The starting design is a 124-residue nanobody (VHH) directed at a fungal clathrin/coatomer adaptor adaptin-like N-terminal domain-containing protein.

Target sequence: MASFLESSYSLVHQDNLSDVPSMSELRTQLEKGTDESKIDTMKRILTIMLNGDPMPQLLMHIIRFVMPSKNKNLKKLLYFYYEICPKLDANGKLKQEMILVCNGIRNDLQAANEFIRGK

Starting design: QVQLQESGGGLVQAGGSLKLSCTASGLTSSINTMGWFRQIARKKREFVASIIIAVGILNYLDSVKGRFIISRDDAKNTLYLQMNSLKPEDTAVYYCAAGESKYFLRNPANAKYWGQGTQVTVSS

The predicted pose of the binder on its target:
Amino acid sequence: MASFLESSYSLVHQDNLSDVPSMSELRTQLEKGTDESKIDTMKRILTIMLNGDPMPQLLMHIIRFVMPSKNKNLKKLLYFYYEICPKLDANGKLKQEMILVCNGIRNDLQAANEFIRGK
Amino acid sequence: QVQLQESGGGLVQAGGSLKLSCTASGLTSSINTMGWFRQIARKKREFVASIIIAVGILNYLDSVKGRFIISRDDAKNTLYLQMNSLKPEDTAVYYCAAGESKYFLRNPANAKYWGQGTQVTVSS
């Protein structure tokens, strides 16, 4: 219910959902937010991407400021982002940032094996 | 085998509310999206609402935003559609659907599984 309201914002006197944050606002929210505010920011980013805007410019910010988090809910959003984000550059080759993604996933899997069986 | 069964349809006066349920059995890990479609007589099935299961992100047909609320109870494998402020143009057979795409389930051709439908009739 709360995530629905956040994604469909401005329900009272309008159905205007064109209040799309700028790239600068998104980057700032990822840099300076708490884990809870970053969850909201990631949901906004994913909603934009699921509507067709791949937002390739955010990849490094997400790697830098979201991947280190241990928050379970934020990690779910992060991994979903990795599943749908563009992985190839303009030449059809794998983006070099994907090396960092693979290393971060490996580190998370090692930590999960020590703490959380199957989750 | 994935099976979807809708319930909760019926006759309601304009301005009223109705809550649809869709119980799913046999969901596999390849199912990433669920949603609701509706079919007004003799027309194509129309997207109503969609949920990305893993992350709970929602999408709605513009004409139902603010009136319809999709939700899911993971423990019961049940998808809901709360329909408020109903209008006669909401009259349709409502279908639950599931798909394998990670993107919103908006095109009926991308739905792999369908329920049998439940009739919603809104009288003026």

Residues are numbered sequentially along each chain, not by an antibody scheme. All structures and binding effects are computed estimates that await experimental testing.

The binder rests against target helices through two loops. In CDR2, I52 packs against target L50 and F80, V55 against L77 and F80, and I57 against K43, L46 and L50. In CDR3, K102 lies against target F80, E83 and I84 and forms a salt bridge with E83, while Y103 and F104 both meet L50. Framework residue I69 contacts target F4. This design is the first reference, and any mutant that improves on the reference replaces it.

## Mutant 1: Y103G

In this binder, Y103G is predicted to boost binding. The tyrosine packs against target L50, whereas glycine only grazes it; the pose shifts, and binder I52 also leaves L50. These losses do not explain the gain, though glycine may let CDR3 adopt a more favorable conformation. The mutant becomes the reference.

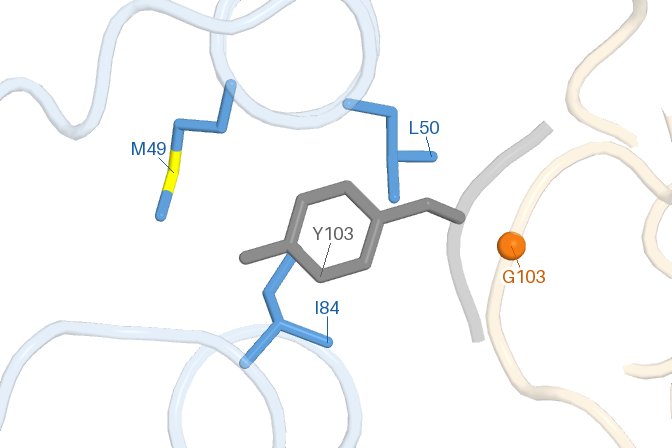
Y103G beside target M49, L50 and I84, with the old side chain in gray, the new residue in orange and target residues in blue. Throughout, dashed lines are the polar contacts of just the one model drawn; the description keeps to bonds found in a majority of the models.

## Mutant 2: I52K

With I52K, the modelled hold on the target loosens. Isoleucine sits against target F80, and the lysine mutant cannot be placed reliably. A charge is probably a poor substitute for a branched hydrocarbon beside this ring. I52 stays.

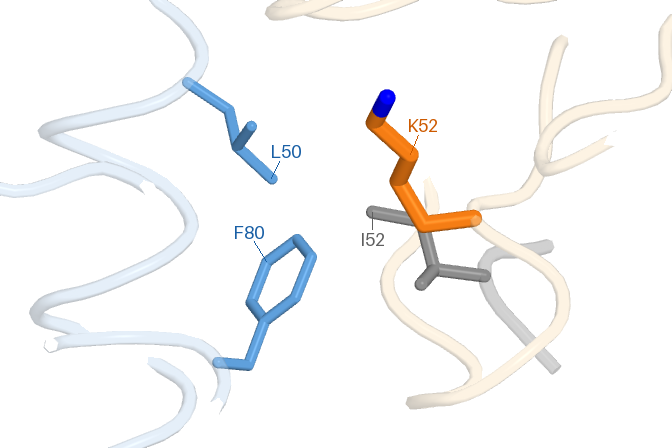
I52K with target L50 and F80.

## Mutant 3: G56D+K102L

Incorporating G56D+K102L is expected to leave affinity about the same. Position 56 skims target K43 as either residue. In a shifted pose, L102 gives up the salt bridge to target E83 but still packs against F80 and E83, and adds I84. Nonpolar contact may offset the lost charge pair, or G56D may compensate. Neither mutation is retained here.

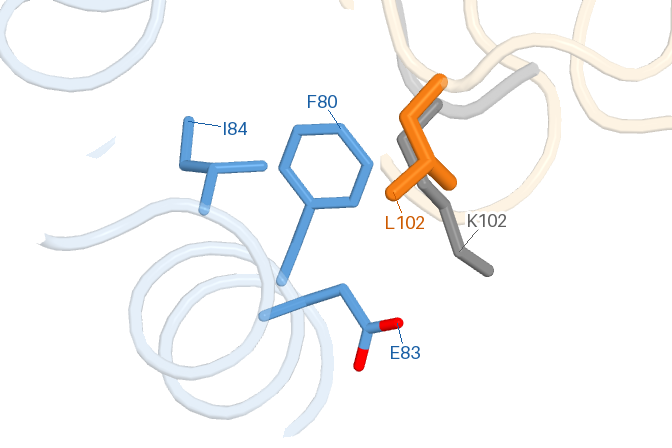
K102L with target F80, E83 and I84.

## Mutant 4: A54E

For the binder carrying A54E, predicted association is on par with the reference. Like alanine, glutamate only brushes target K76, forming no salt bridge despite their opposite charges. The pose moves and binder F104 loses target T47, at no evident net cost. The reference is unchanged.

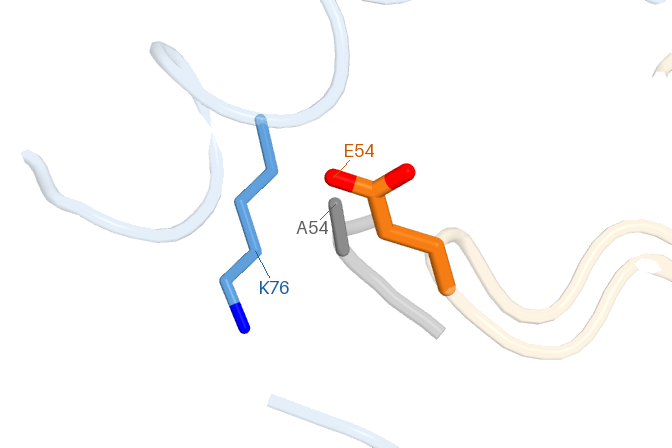
A54E near target K76.

## Mutant 5: V55A+F104W

By prediction, V55A+F104W leaves the nanobody binding far less tightly. In the reference, V55 contacts target K76, L77 and F80, and F104 covers T47 and L50; the mutant has no dependable pose. Alanine may underfill one site or tryptophan crowd the other, but their effects cannot be separated. Both are discarded.

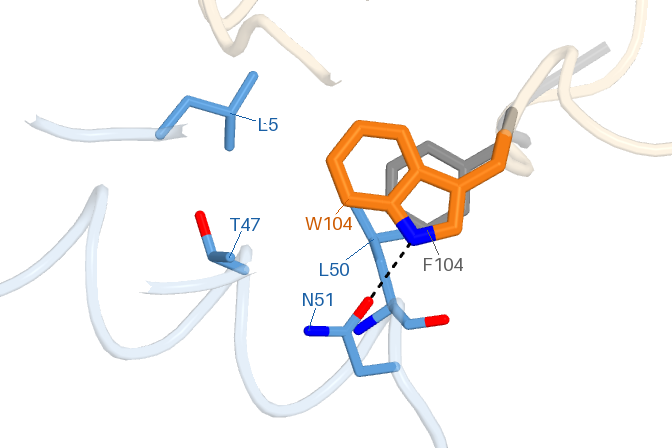
F104W with target L5, T47, L50 and N51.

## Mutant 6: N32Q+G56D

In this binder, N32Q+G56D boosts computed binding. Position 32, in CDR1, has no persistent target contact before or after, and position 56 remains in marginal contact with target K43. The pose shifts, but the contacts offer no clear explanation, and neither mutation can be credited alone. Both enter the reference.

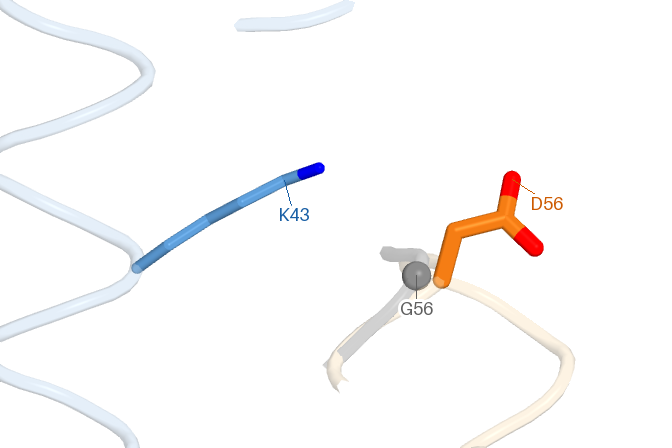
G56D beside target K43.

## Mutant 7: A54R+A109S

With A54R+A109S, the predicted hold on the target tightens. Where alanine scarcely reaches target K76, arginine lies against F80 and forms a salt bridge with E83. Its long, positively charged side chain suits an aromatic ring next to an acid. Position 109, in CDR3, makes no lasting contact either way, so R54 is the likelier contributor, although this pair does not isolate it. Both are carried forward.

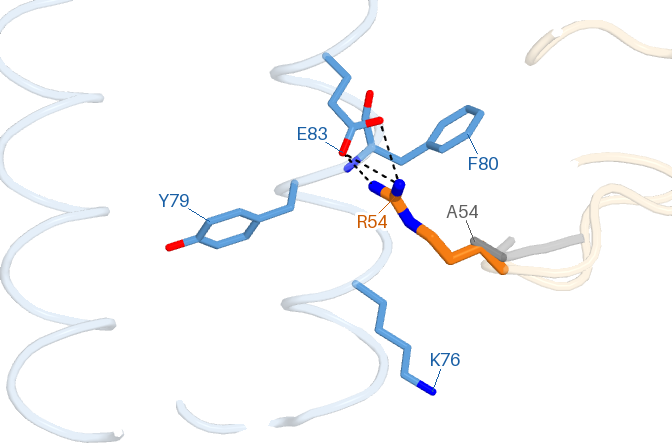
A54R with target K76, Y79, F80 and E83.

## Mutant 8: R54N

Incorporating R54N is predicted to reduce affinity. The shorter, neutral asparagine loses both the packing against target F80 and the salt bridge to E83, and merely grazes K76. This single mutation supports a contribution from arginine itself, which is retained.

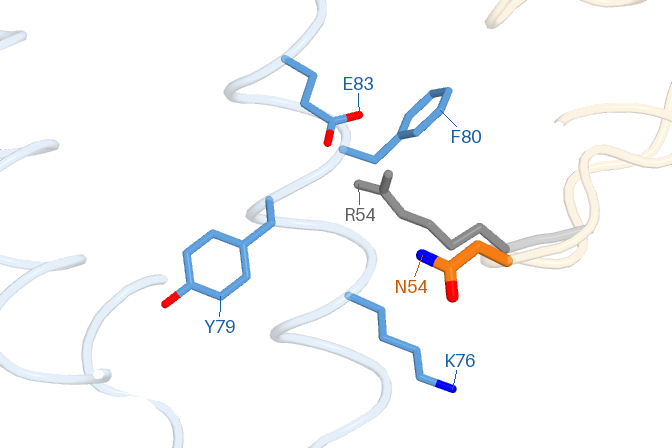
R54N with target K76, Y79, F80 and E83.

## Mutant 9: F104L

For the binder carrying F104L, modelled association is disfavored relative to the reference. Leucine keeps target L50 but loses T47 as the pose shifts. Hydrophobic character alone seems insufficient, with the broader phenyl ring better able to span both residues. F104 stays.

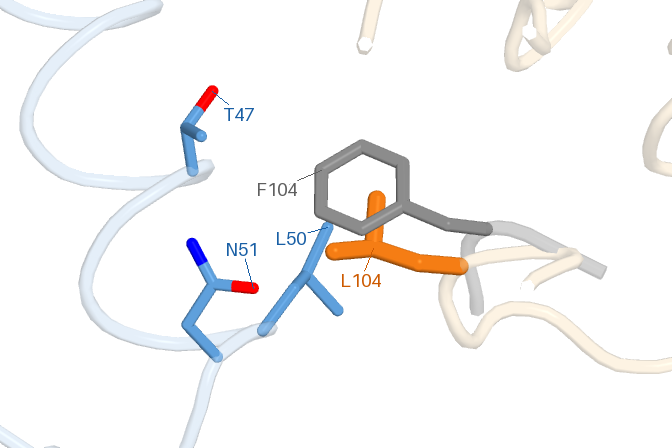
F104L with target T47, L50 and N51.

## Mutant 10: R54Y+R106L

R54Y+R106L is expected to leave the nanobody binding much less tightly. Tyrosine settles against target K76 in place of F80 and E83. In CDR3, R106 hydrogen-bonds to target N51, a bond that the leucine side chain cannot make, and L106 has no stable contact. In the altered pose, binder L105 meets target L50 while F104 loses both T47 and L50. The cost thus appears to involve both loops, and the pair is dropped.

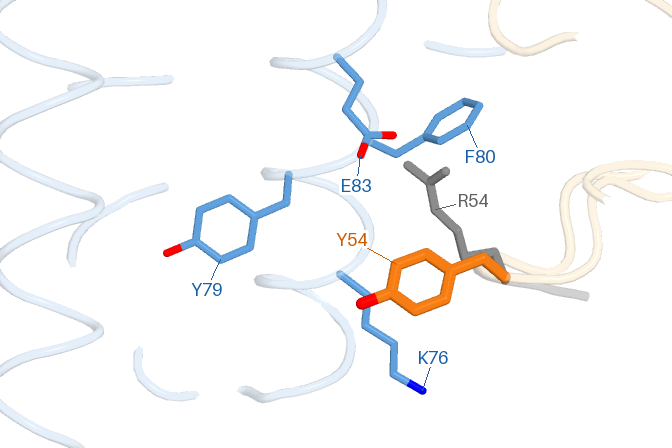
R54Y with target K76, Y79, F80 and E83.

## Mutant 11: R54L+F104I

In this binder, R54L+F104I sharply reduces predicted binding. L54 trades target F80 and E83 for a glancing contact with K76, and I104 keeps L50 without T47. The pose also shifts, breaking a backbone hydrogen bond that links binder D56 to target K43 in the reference. The side-chain losses echo those of R54N and F104L and plausibly add up. Neither mutation is kept.

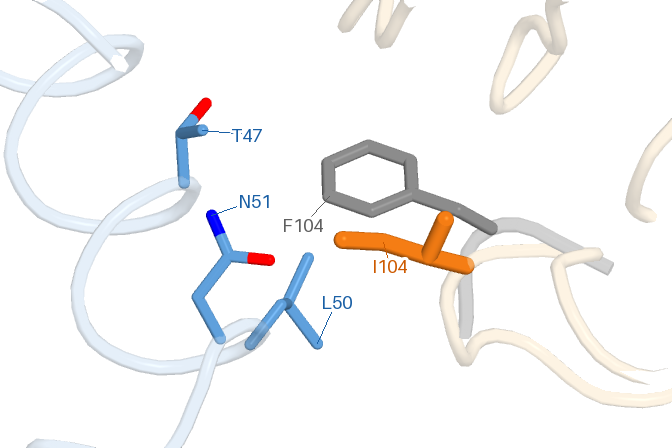
F104I with target T47, L50 and N51.

## Mutant 12: G103L

With G103L, the computed hold on the target loosens. Leucine, like glycine, makes only faint contact with target L50, so the contacts do not account for the difference. Glycine outperforms both tyrosine and leucine here, suggesting a need for small size or backbone freedom. G103 remains.

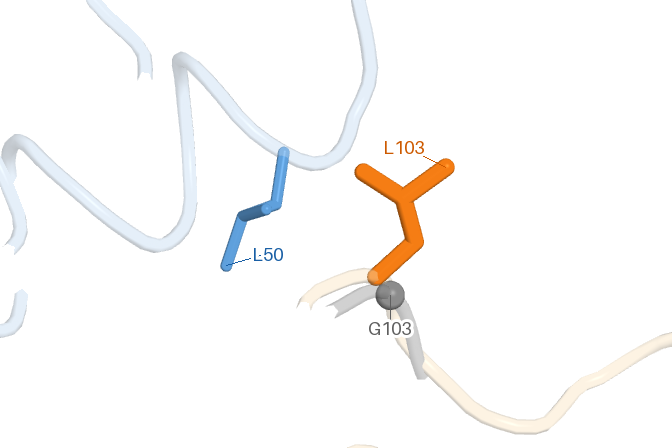
G103L near target L50, with the old binder superimposed on the new pose.

## Mutant 13: F104T+R106H

Incorporating F104T+R106H is predicted to reduce affinity greatly. The small, polar threonine loses the packing against target T47 and L50, and histidine brushes N51 without the hydrogen bond that arginine makes. As the binder moves, its I52 regains target L50, but R54 comes off F80 and D56 loses its backbone bond to K43. These CDR3 mutations seem to unsettle CDR2 as well, and the reference stands.

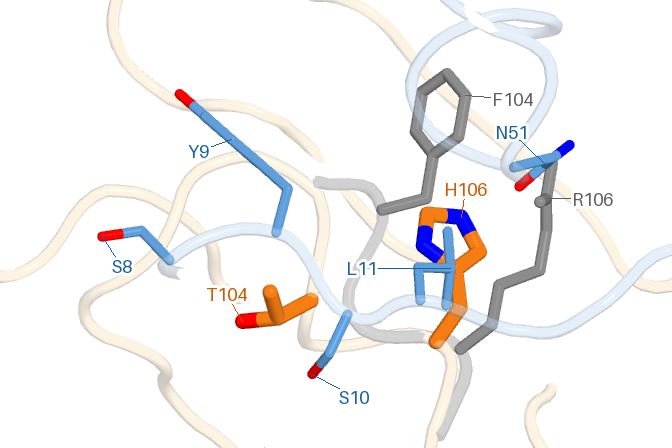
F104T+R106H with target S8, Y9, S10, L11 and N51, with the old binder overlaid on the new pose.

## Mutant 14: K102Y+R106L

For the binder carrying K102Y+R106L, predicted association is strongly disfavored relative to the reference. Y102 keeps target F80 but replaces the salt bridge to E83 with a hydrogen bond, and L106 again loses N51. The shifted pose also lacks the packing of binder R54 against F80 and the D56 backbone bond to K43. Every mutant replacing R106 fares much worse, which implicates that arginine, although each carries a second mutation. The pair is not retained.

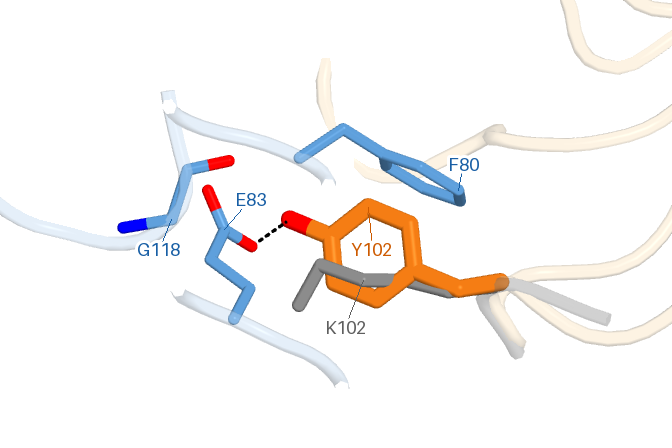
K102Y with target F80, E83 and G118, with the old binder superimposed on the new pose.

## Mutant 15: V55F

In the model, V55F leaves the nanobody binding far less tightly. Valine fits against target L77 and F80, whereas phenylalanine meets K76 and F80 in a displaced pose. Binder I57 gains F80, but R54 loses both F80 and its E83 salt bridge, and D56 loses its bond to K43. The ring is probably too bulky for this site and pushes its neighbors out of place. V55 stays.

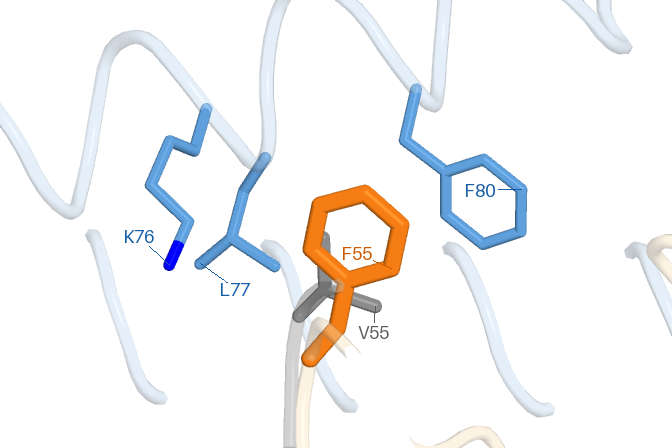
V55F with target K76, L77 and F80.

## Mutant 16: I52R

In this binder, I52R is predicted to reduce binding severely. Isoleucine packs against target F80, while arginine, like lysine before it, yields no reliable pose. A long, positively charged side chain appears unsuited to position 52, even though one is favored at nearby 54. I52 is kept.

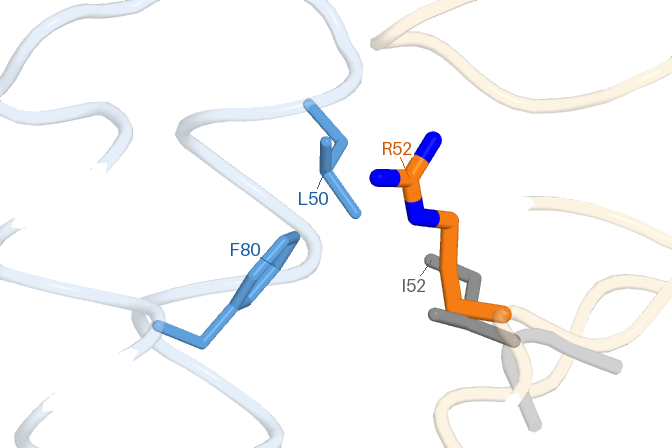
I52R with target L50 and F80.

## Final design and target preferences

The best design is mutant 7, which carries N32Q+A54R+G56D+Y103G+A109S relative to the start. It is predicted to bind far better than the starting design, and its interface is modelled with moderate confidence.

Final sequence: QVQLQESGGGLVQAGGSLKLSCTASGLTSSIQTMGWFRQIARKKREFVASIIIRVDILNYLDSVKGRFIISRDDAKNTLYLQMNSLKPEDTAVYYCAAGESKGFLRNPSNAKYWGQGTQVTVSS

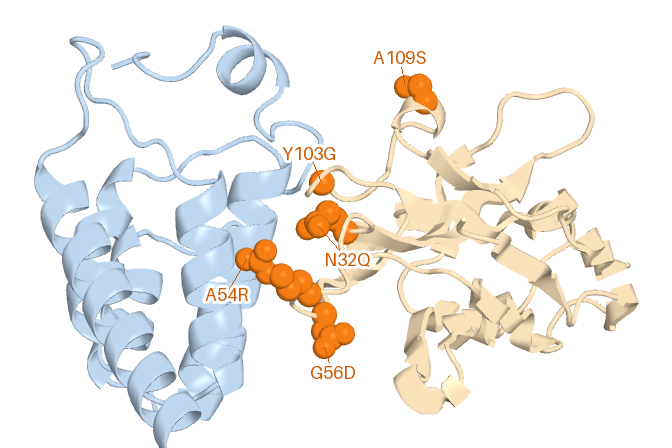
The whole final complex, with the target in pale blue, the binder in pale orange and side chains that differ from the start as orange spheres.

The predictions favor a binder that covers the hydrophobic surface around target F80 and L50 and pairs with the polar residues beside it. In CDR2, this means branched aliphatic side chains: I52 on target F80, V55 on L77 and F80, and the unvaried I57 on K43 and L46. Arginine is preferred at 54, where it reaches both F80 and E83, while D56 bonds to K43 through the backbone.

In CDR3, the predictions favor glycine at 103, phenylalanine at 104 across target T47 and L50, and probably arginine at 106 for its hydrogen bond to N51. Binder K102 supplies another salt bridge to E83, though leucine there is tolerated alongside G56D. The individual roles of Q32 and S109 remain unresolved.

The mutations to avoid, by the same predictions, are those that put positive charge at 52, put bulk at 55 or 103, exchange F104 for a smaller nonaromatic residue, or remove the arginine at 54 or, less certainly, at 106.